# Designing a minibinder for a DUF3320 domain-containing protein

The binder covered a surface of helices and neighbouring loops, where hydrophobic side chains lay among charged ones. The target was a DUF3320 domain-containing protein from Hyphomicrobiales, possibly a single domain of it.

Target sequence: MAQTQPDPDAVDKQTSESAQNGDGRFRIADLSSFHADPDKFFDFSYRQTLHDMVQAVIEAEAPVREDILAQRIARAHGWQRTGRRIRDQIAKHLREVDRTDESSGDFLWKKGTVASRVAYRPPAGPAHRRAVGEIAIAELSDVVEANLALLDEDDPPLVLARLIDVERLSASARSRLEEAIERTRP

Starting binder, 64 residues: SREAQAREFVRLLEPGERAGDKKAQFVASMIRHALRLGYDGPVAWRFLEKVARKVIERLARERR

Predicted structure:
Amino acid sequence: MAQTQPDPDAVDKQTSESAQNGDGRFRIADLSSFHADPDKFFDFSYRQTLHDMVQAVIEAEAPVREDILAQRIARAHGWQRTGRRIRDQIAKHLREVDRTDESSGDFLWKKGTVASRVAYRPPAGPAHRRAVGEIAIAELSDVVEANLALLDEDDPPLVLARLIDVERLSASARSRLEEAIERTRP
Amino acid sequence: SREAQAREFVRLLEPGERAGDKKAQFVASMIRHALRLGYDGPVAWRFLEKVARKVIERLARERR
Repeated sequence: MAQTQPDPDAVDKQTSESAQNGDGRFRIADLSSFHADPDKFFDFSYRQTLHDMVQAVIEAEAPVREDILAQRIARAHGWQRTGRRIRDQIAKHLREVDRTDESSGDFLWKKGTVASRVAYRPPAGPAHRRAVGEIAIAELSDVVEANLALLDEDDPPLVLARLIDVERLSASARSRLEEAIERTRP
Repeated sequence: SREAQAREFVRLLEPGERAGDKKAQFVASMIRHALRLGYDGPVAWRFLEKVARKVIERLARERR
């Protein structure tokens, strides 16, 4: 993060530039340092706070599905659901991101970073696990391309699921992993 | 440590790899990638460990 901004450095993290990175693992954005105020969510005076929170999610998590970003923001405000009014307010702060339309939803990317393959980010711990549909196809493609031997196994989607730490493979998850595999076949 | 275990698995699989055993080649390749790329969650590692042990035990029996 995850981490952002405050920048204490010192306490536990890193410097900036490359994507929050450090160790290449996925972490859910930490929004606890922001002054989230649900009573002000739609106020003009709150626009910079909301903008900064949205950008923190992009910085920590992109490529990230838009509804997952909205969920992060809602949870930071004490809400369980994201109705249309909330989603529309958040969307005002997504003008400078790129988007890809994938089988599991729309993914948001830092501007200029859309690619067919990006480094897969394994979870930093159990709290940071992502469902198969929450992982951009470009990350799943990276796992397949780094492990082409899986294509010779009896059940390549199952092997891929195990490599990304997924125990149970639902039909929709299997279909998405099949999609990633098909992208690498000549 | 997991890293030490992974290296030992690879060492034990190498004879099978050299002999052209497809399962030995597959699992050794996957363990090497796991060490390098961070596929080290509990589900991923349990899978790789289980497959590695089965292949290593089979290779040991075949050398008797």

The binder's second helix lay along target N147, L150 and E153. A loop passed target R25 and Y120, and the third helix met the stretch from V159 to E167.

All structures and outcomes came from computer predictions of the interface, not from measurements. Each variant was built on the current lead and compared with it.

## 1. Positions 22 and 44

The replacements were K to R at position 22, which had no stable contact, and A to T at position 44, which touched target L163 and made backbone hydrogen bonds with R162 and D165.

The pair was predicted to be advantageous and became the current lead. Binder R22 formed a salt bridge with target D152, while T44 hydrogen-bonded to the backbone of target R162 and D165. Either gain could have been responsible.

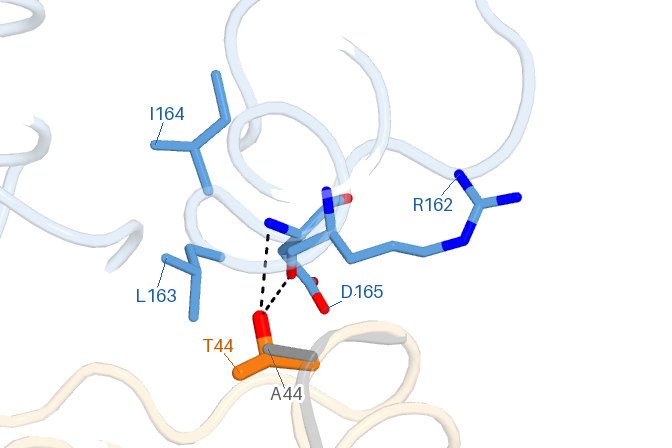
A to T at position 44 near target R162 and D165, with the old side chain gray, the new one orange and target residues blue. Each close-up shows one of several predicted models, with close polar atoms joined by dashes; the text counts only contacts that most of the models share.

## 2. Positions 39 and 41

Two loop residues changed: Y to L at position 39, which rested on target Y120, and G to F at position 41, which grazed D165.

This was predicted to be severely damaging. Both new side chains met target P122, and binder F41 also reached P123 and D165, but binder D40 lost its salt bridge with target R25. Replacing a flexible glycine may have strained the loop.

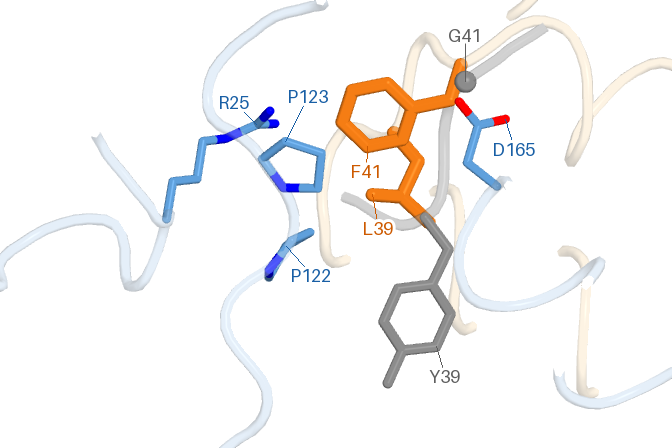
Y to L at position 39 and G to F at position 41, overlaid near target R25, P122 and D165.

## 3. Positions 22 and 26

R to I at position 22 altered the partner of target D152. F to L at position 26 altered a ring lying against target A149, L150, E153 and V159.

The prediction was strongly damaging, with no reliable placement of the binder. Losing a charge and hydrophobic area together plausibly explained it.

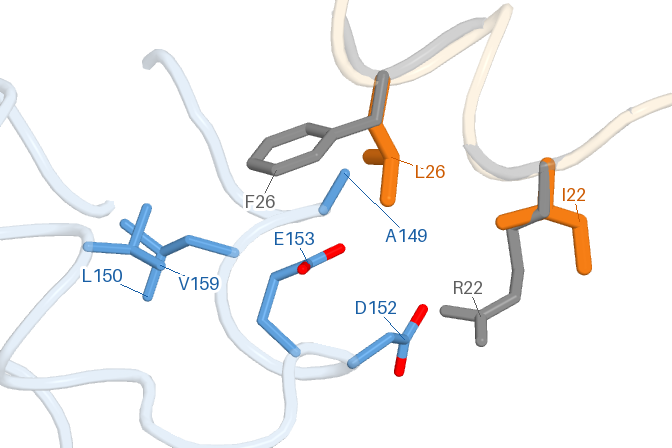
R to I at position 22 and F to L at position 26, on the earlier pose near target L150 and D152.

## 4. Positions 39 and 42

This variant combined Y to D at position 39, beside target Y120, with P to Y at position 42, which brushed R129 and D165 at the start of the third helix.

It was predicted to be highly damaging, and its binding mode was uncertain. An acid near target D165 or the loss of proline's rigidity could have contributed.

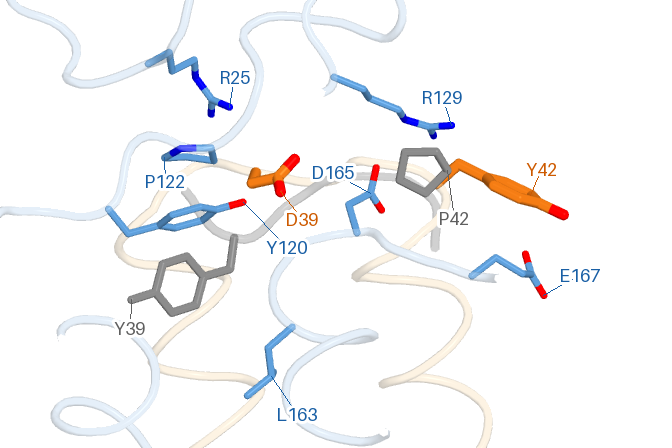
Y to D at position 39 and P to Y at position 42, on the earlier pose near target Y120 and D165.

## 5. Positions 43 and 47

V to A at position 43 changed a residue that touched target D165 and E167 and hydrogen-bonded to D165 through its backbone. F to L at position 47 changed one resting on target V159 and R162.

Together they were predicted to be very damaging. No dependable complex emerged, perhaps because both smaller side chains left the third helix poorly supported.

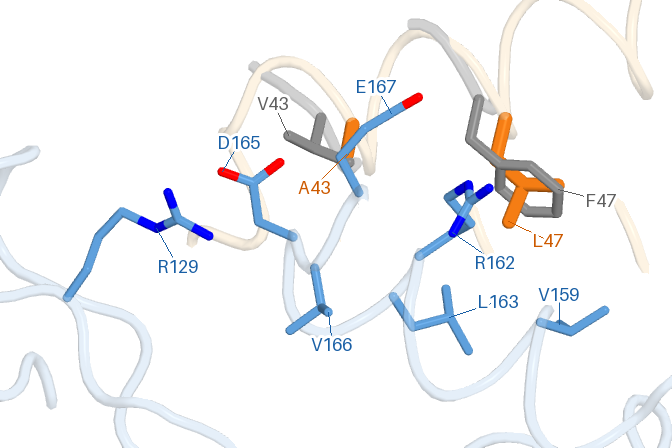
V to A at position 43 and F to L at position 47, near target V159, R162 and E167.

## 6. Positions 30 and 34

The second helix received M to L at position 30, which contacted target L163, and A to I at position 34, which lacked a consistent partner.

Predicted to be advantageous, this variant became the current lead. Binder L30 touched target N147 and L163, and I34 just reached L163. Binder Y39 gained target P123, although the salt bridge to R25 disappeared. Snugger hydrophobic packing around L163 may have helped.

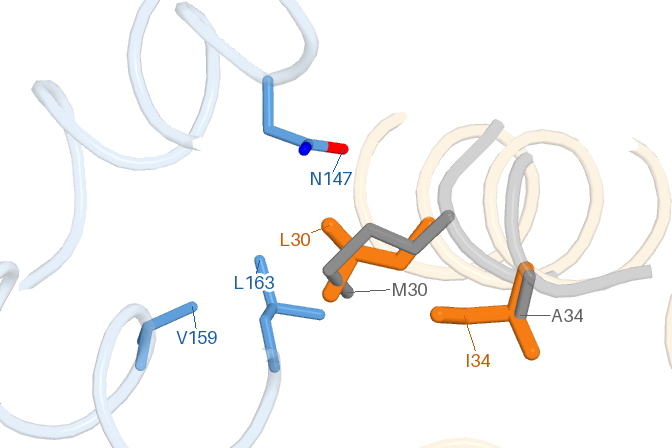
M to L at position 30 and A to I at position 34, near target N147 and L163.

## 7. Positions 26 and 43

F to L at position 26, on the patch around target L150, accompanied V to T at position 43, against D165 and E167.

The combination was predicted to be damaging. Binder T43 kept valine's contacts and T44 gained a hydrogen bond to target D165, but L26 no longer reached target L150 or V159. That lost packing was the likelier cause.

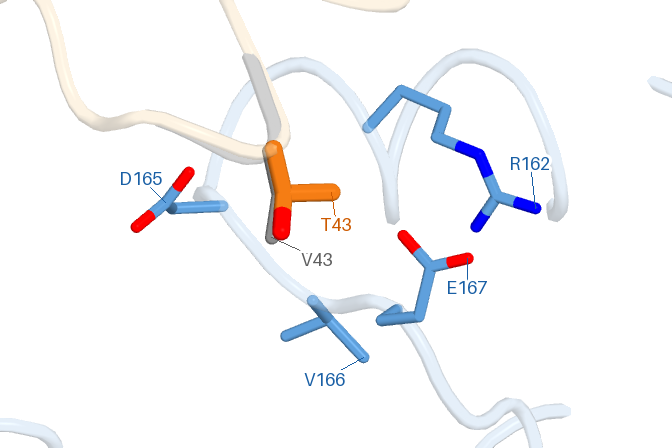
V to T at position 43 beside target D165 and E167.

## 8. Position 42

P to S at position 42 replaced the proline that lightly touched target R129 and D165.

The change was predicted to be damaging. Yet serine hydrogen-bonded to both, and the salt bridge to target R25 returned. The contacts did not explain the result; proline may have mattered for holding the helix's first turn.

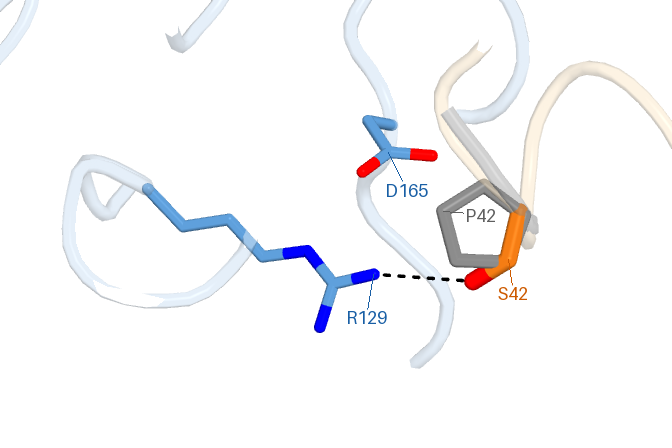
P to S at position 42 beside target R129 and D165.

## 9. Positions 23 and 42

K to S at position 23, the salt-bridge partner of target E153, came with P to E at position 42, near R129 and D165.

A heavily damaging effect was predicted, leaving the binder without a credible position. Losing both proline and a positive charge near target acids may have been responsible.

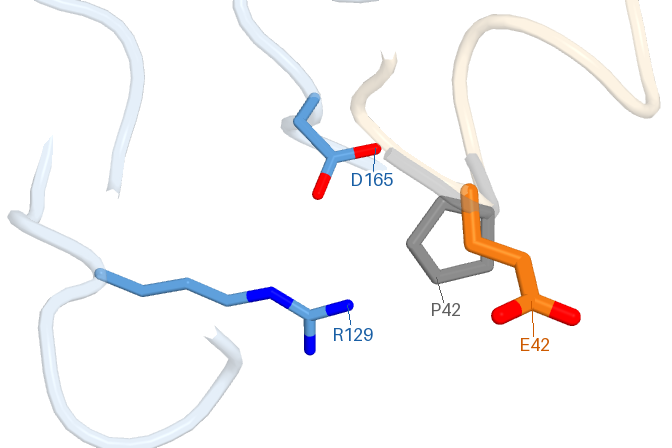
P to E at position 42, on the earlier pose near target R129 and D165.

## 10. Position 43

V to P at position 43 changed the residue that touched target E167 and whose backbone hydrogen-bonded to D165.

This alone was predicted to be severely damaging, and no trustworthy arrangement was found. Proline has no backbone NH to donate, so it probably broke that bond or distorted the helix.

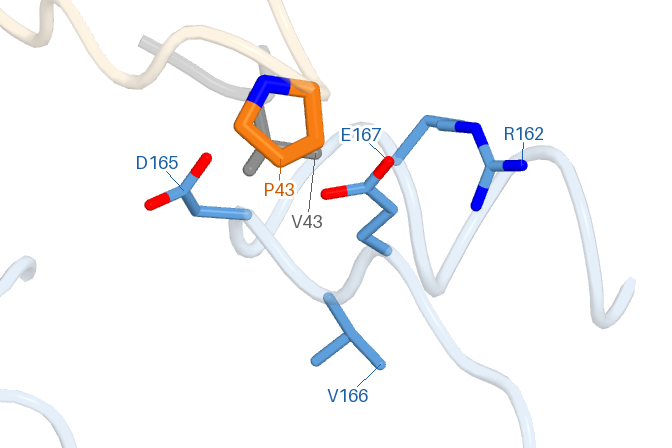
V to P at position 43 near target D165 and E167.

## 11. Positions 30 and 42

The replacements were L to K at position 30, against target N147 and L163, and P to I at position 42, at the fringe of R129 and D165.

The variant was predicted to be strongly damaging and could not be placed reliably. Burying lysine against leucine was probably costly, though proline was also lost.

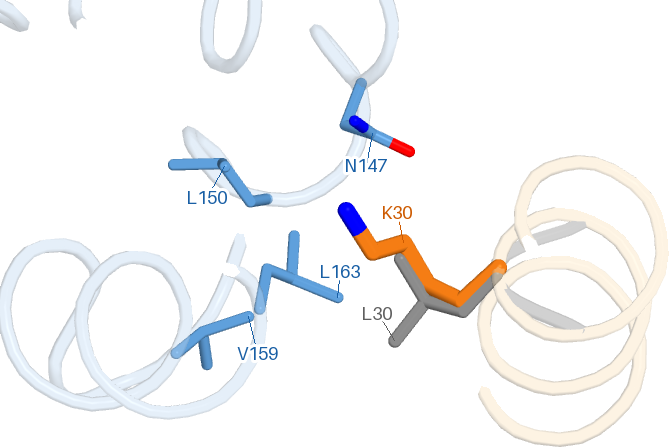
L to K at position 30, on the earlier pose near target N147 and L163.

## 12. Position 33

H to L at position 33 replaced a side chain that rested on target N147 and hydrogen-bonded to it.

The predicted effect was highly damaging. Leucine scarcely reached N147, and binder Y39 lost its contacts with target D165. The asparagine apparently suited a polar ring better than an aliphatic branch.

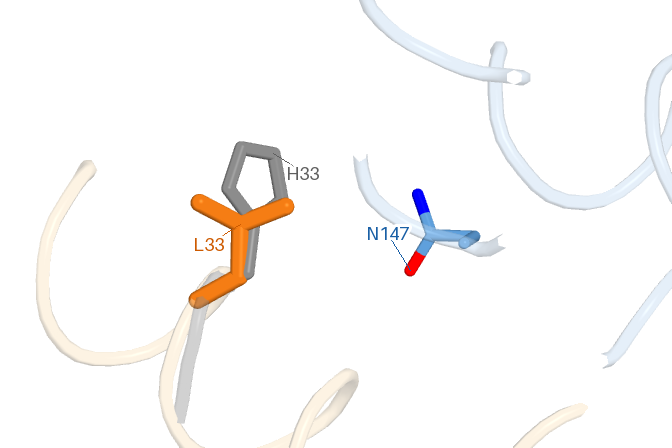
H to L at position 33, overlaid beside target N147.

## 13. Position 23

K to H at position 23 changed the lysine paired with target E153.

It was predicted to be tolerated, with little difference, and the current lead stayed. Histidine made no lasting contact, but binder R22 took up a salt bridge with target E153, probably compensating.

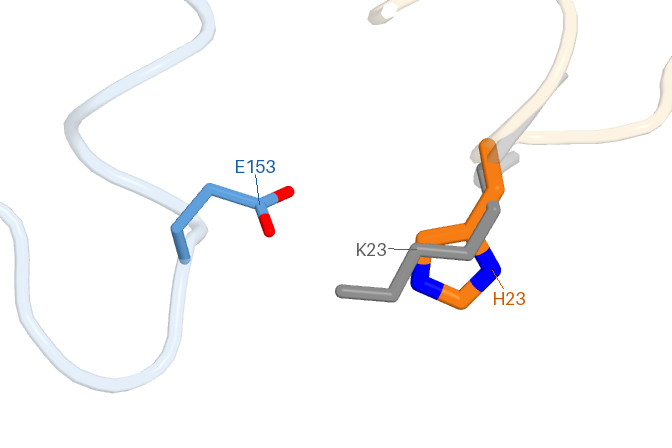
K to H at position 23 beside target E153.

## 14. Positions 37 and 43

L to W at position 37, which skimmed target R25, was paired with V to K at position 43, on D165 and E167.

This was predicted to be very damaging. The binder shifted, with tryptophan meeting target R25 and P122, and lysine touching E167 without valine's backbone bond to D165. Binder Y39 gained target L163 and I164, but L30 left N147. The larger side chains may have displaced the binder.

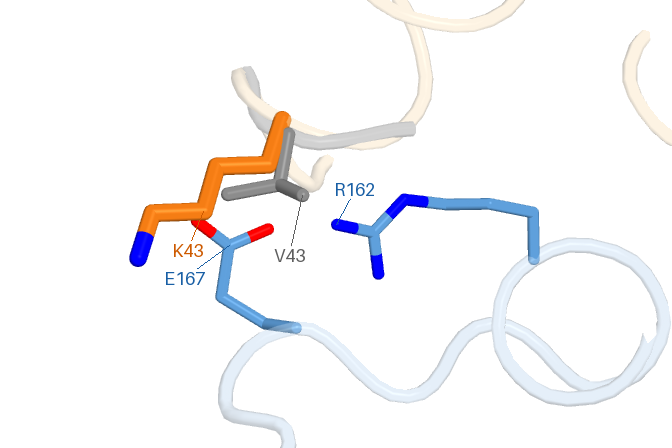
V to K at position 43, overlaid near target R162 and E167.

## 15. Position 39

Y to H at position 39 replaced a ring that by then touched target P122, P123 and D165 and hydrogen-bonded to D165.

The replacement was predicted to be advantageous and was carried forward. Histidine kept contact with P122 and D165 and hydrogen-bonded to the backbone of target L163. Binder D40 regained target R25, and T44 met L163. The smaller polar ring probably let the loop settle better.

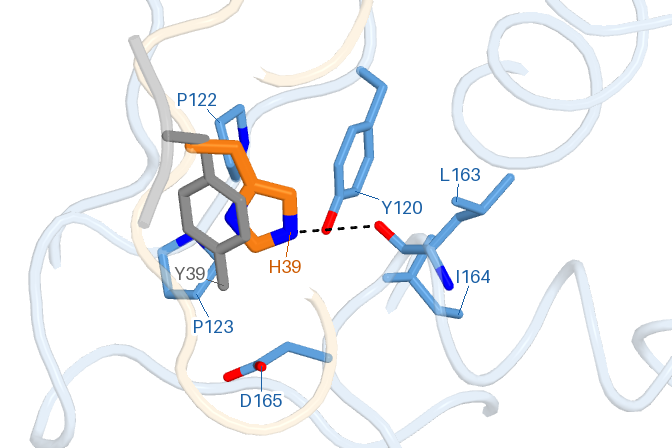
Y to H at position 39, overlaid near target P122, L163 and D165.

## 16. Positions 26 and 43

F to L at position 26, against target A149, L150 and E153, and V to T at position 43, against D165 and E167, were retried on the current lead.

Again they were predicted to be damaging. Threonine preserved valine's contacts while leucine lost target L150, suggesting that the ring's reach mattered.

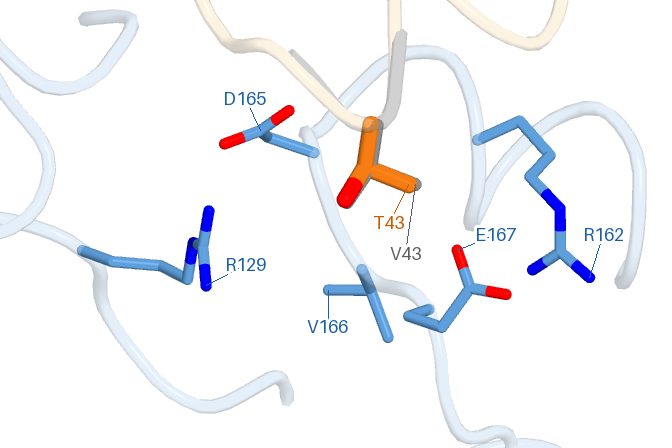
V to T at position 43 near target R162, D165 and E167.

## The resulting design

Variant 15 was the best overall, with a confidently modelled interface predicted to be far better than the starting one. It carried the binder replacements R22, L30, I34, H39 and T44.

Final binder: SREAQAREFVRLLEPGERAGDRKAQFVASLIRHILRLGHDGPVTWRFLEKVARKVIERLARERR

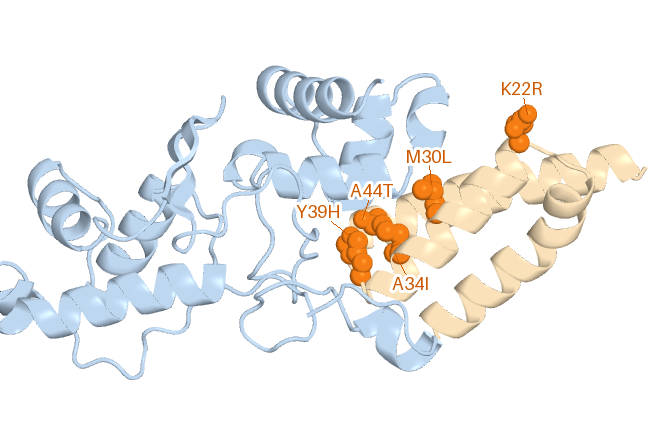
The final complex, with the target pale blue, the binder pale orange and changed side chains as orange spheres.

## What the target wanted

On the binder's second helix, the predictions favored phenylalanine at position 26 against target L150, leucine at 30 with isoleucine at 34 near L163, and histidine at 33 against N147. A positive charge at 22 or 23 appeared to suit target E153.

In the loop and third helix, they favored histidine at 39 and threonine at 44, both bonding to the target's backbone, alongside proline at 42 and valine at 43. Binder F47 covered target V159 and R162, while D40 and R46 paired with R25 and E167, though none of these three binder residues was tested alone.

The predictions argued against leucine at 33, proline at 43 and losing proline at 42. From paired replacements, they also cautioned against shrinking the phenylalanines, placing charge at 30 and adding bulk around the loop. Extra contacts alone did not ensure better predicted binding.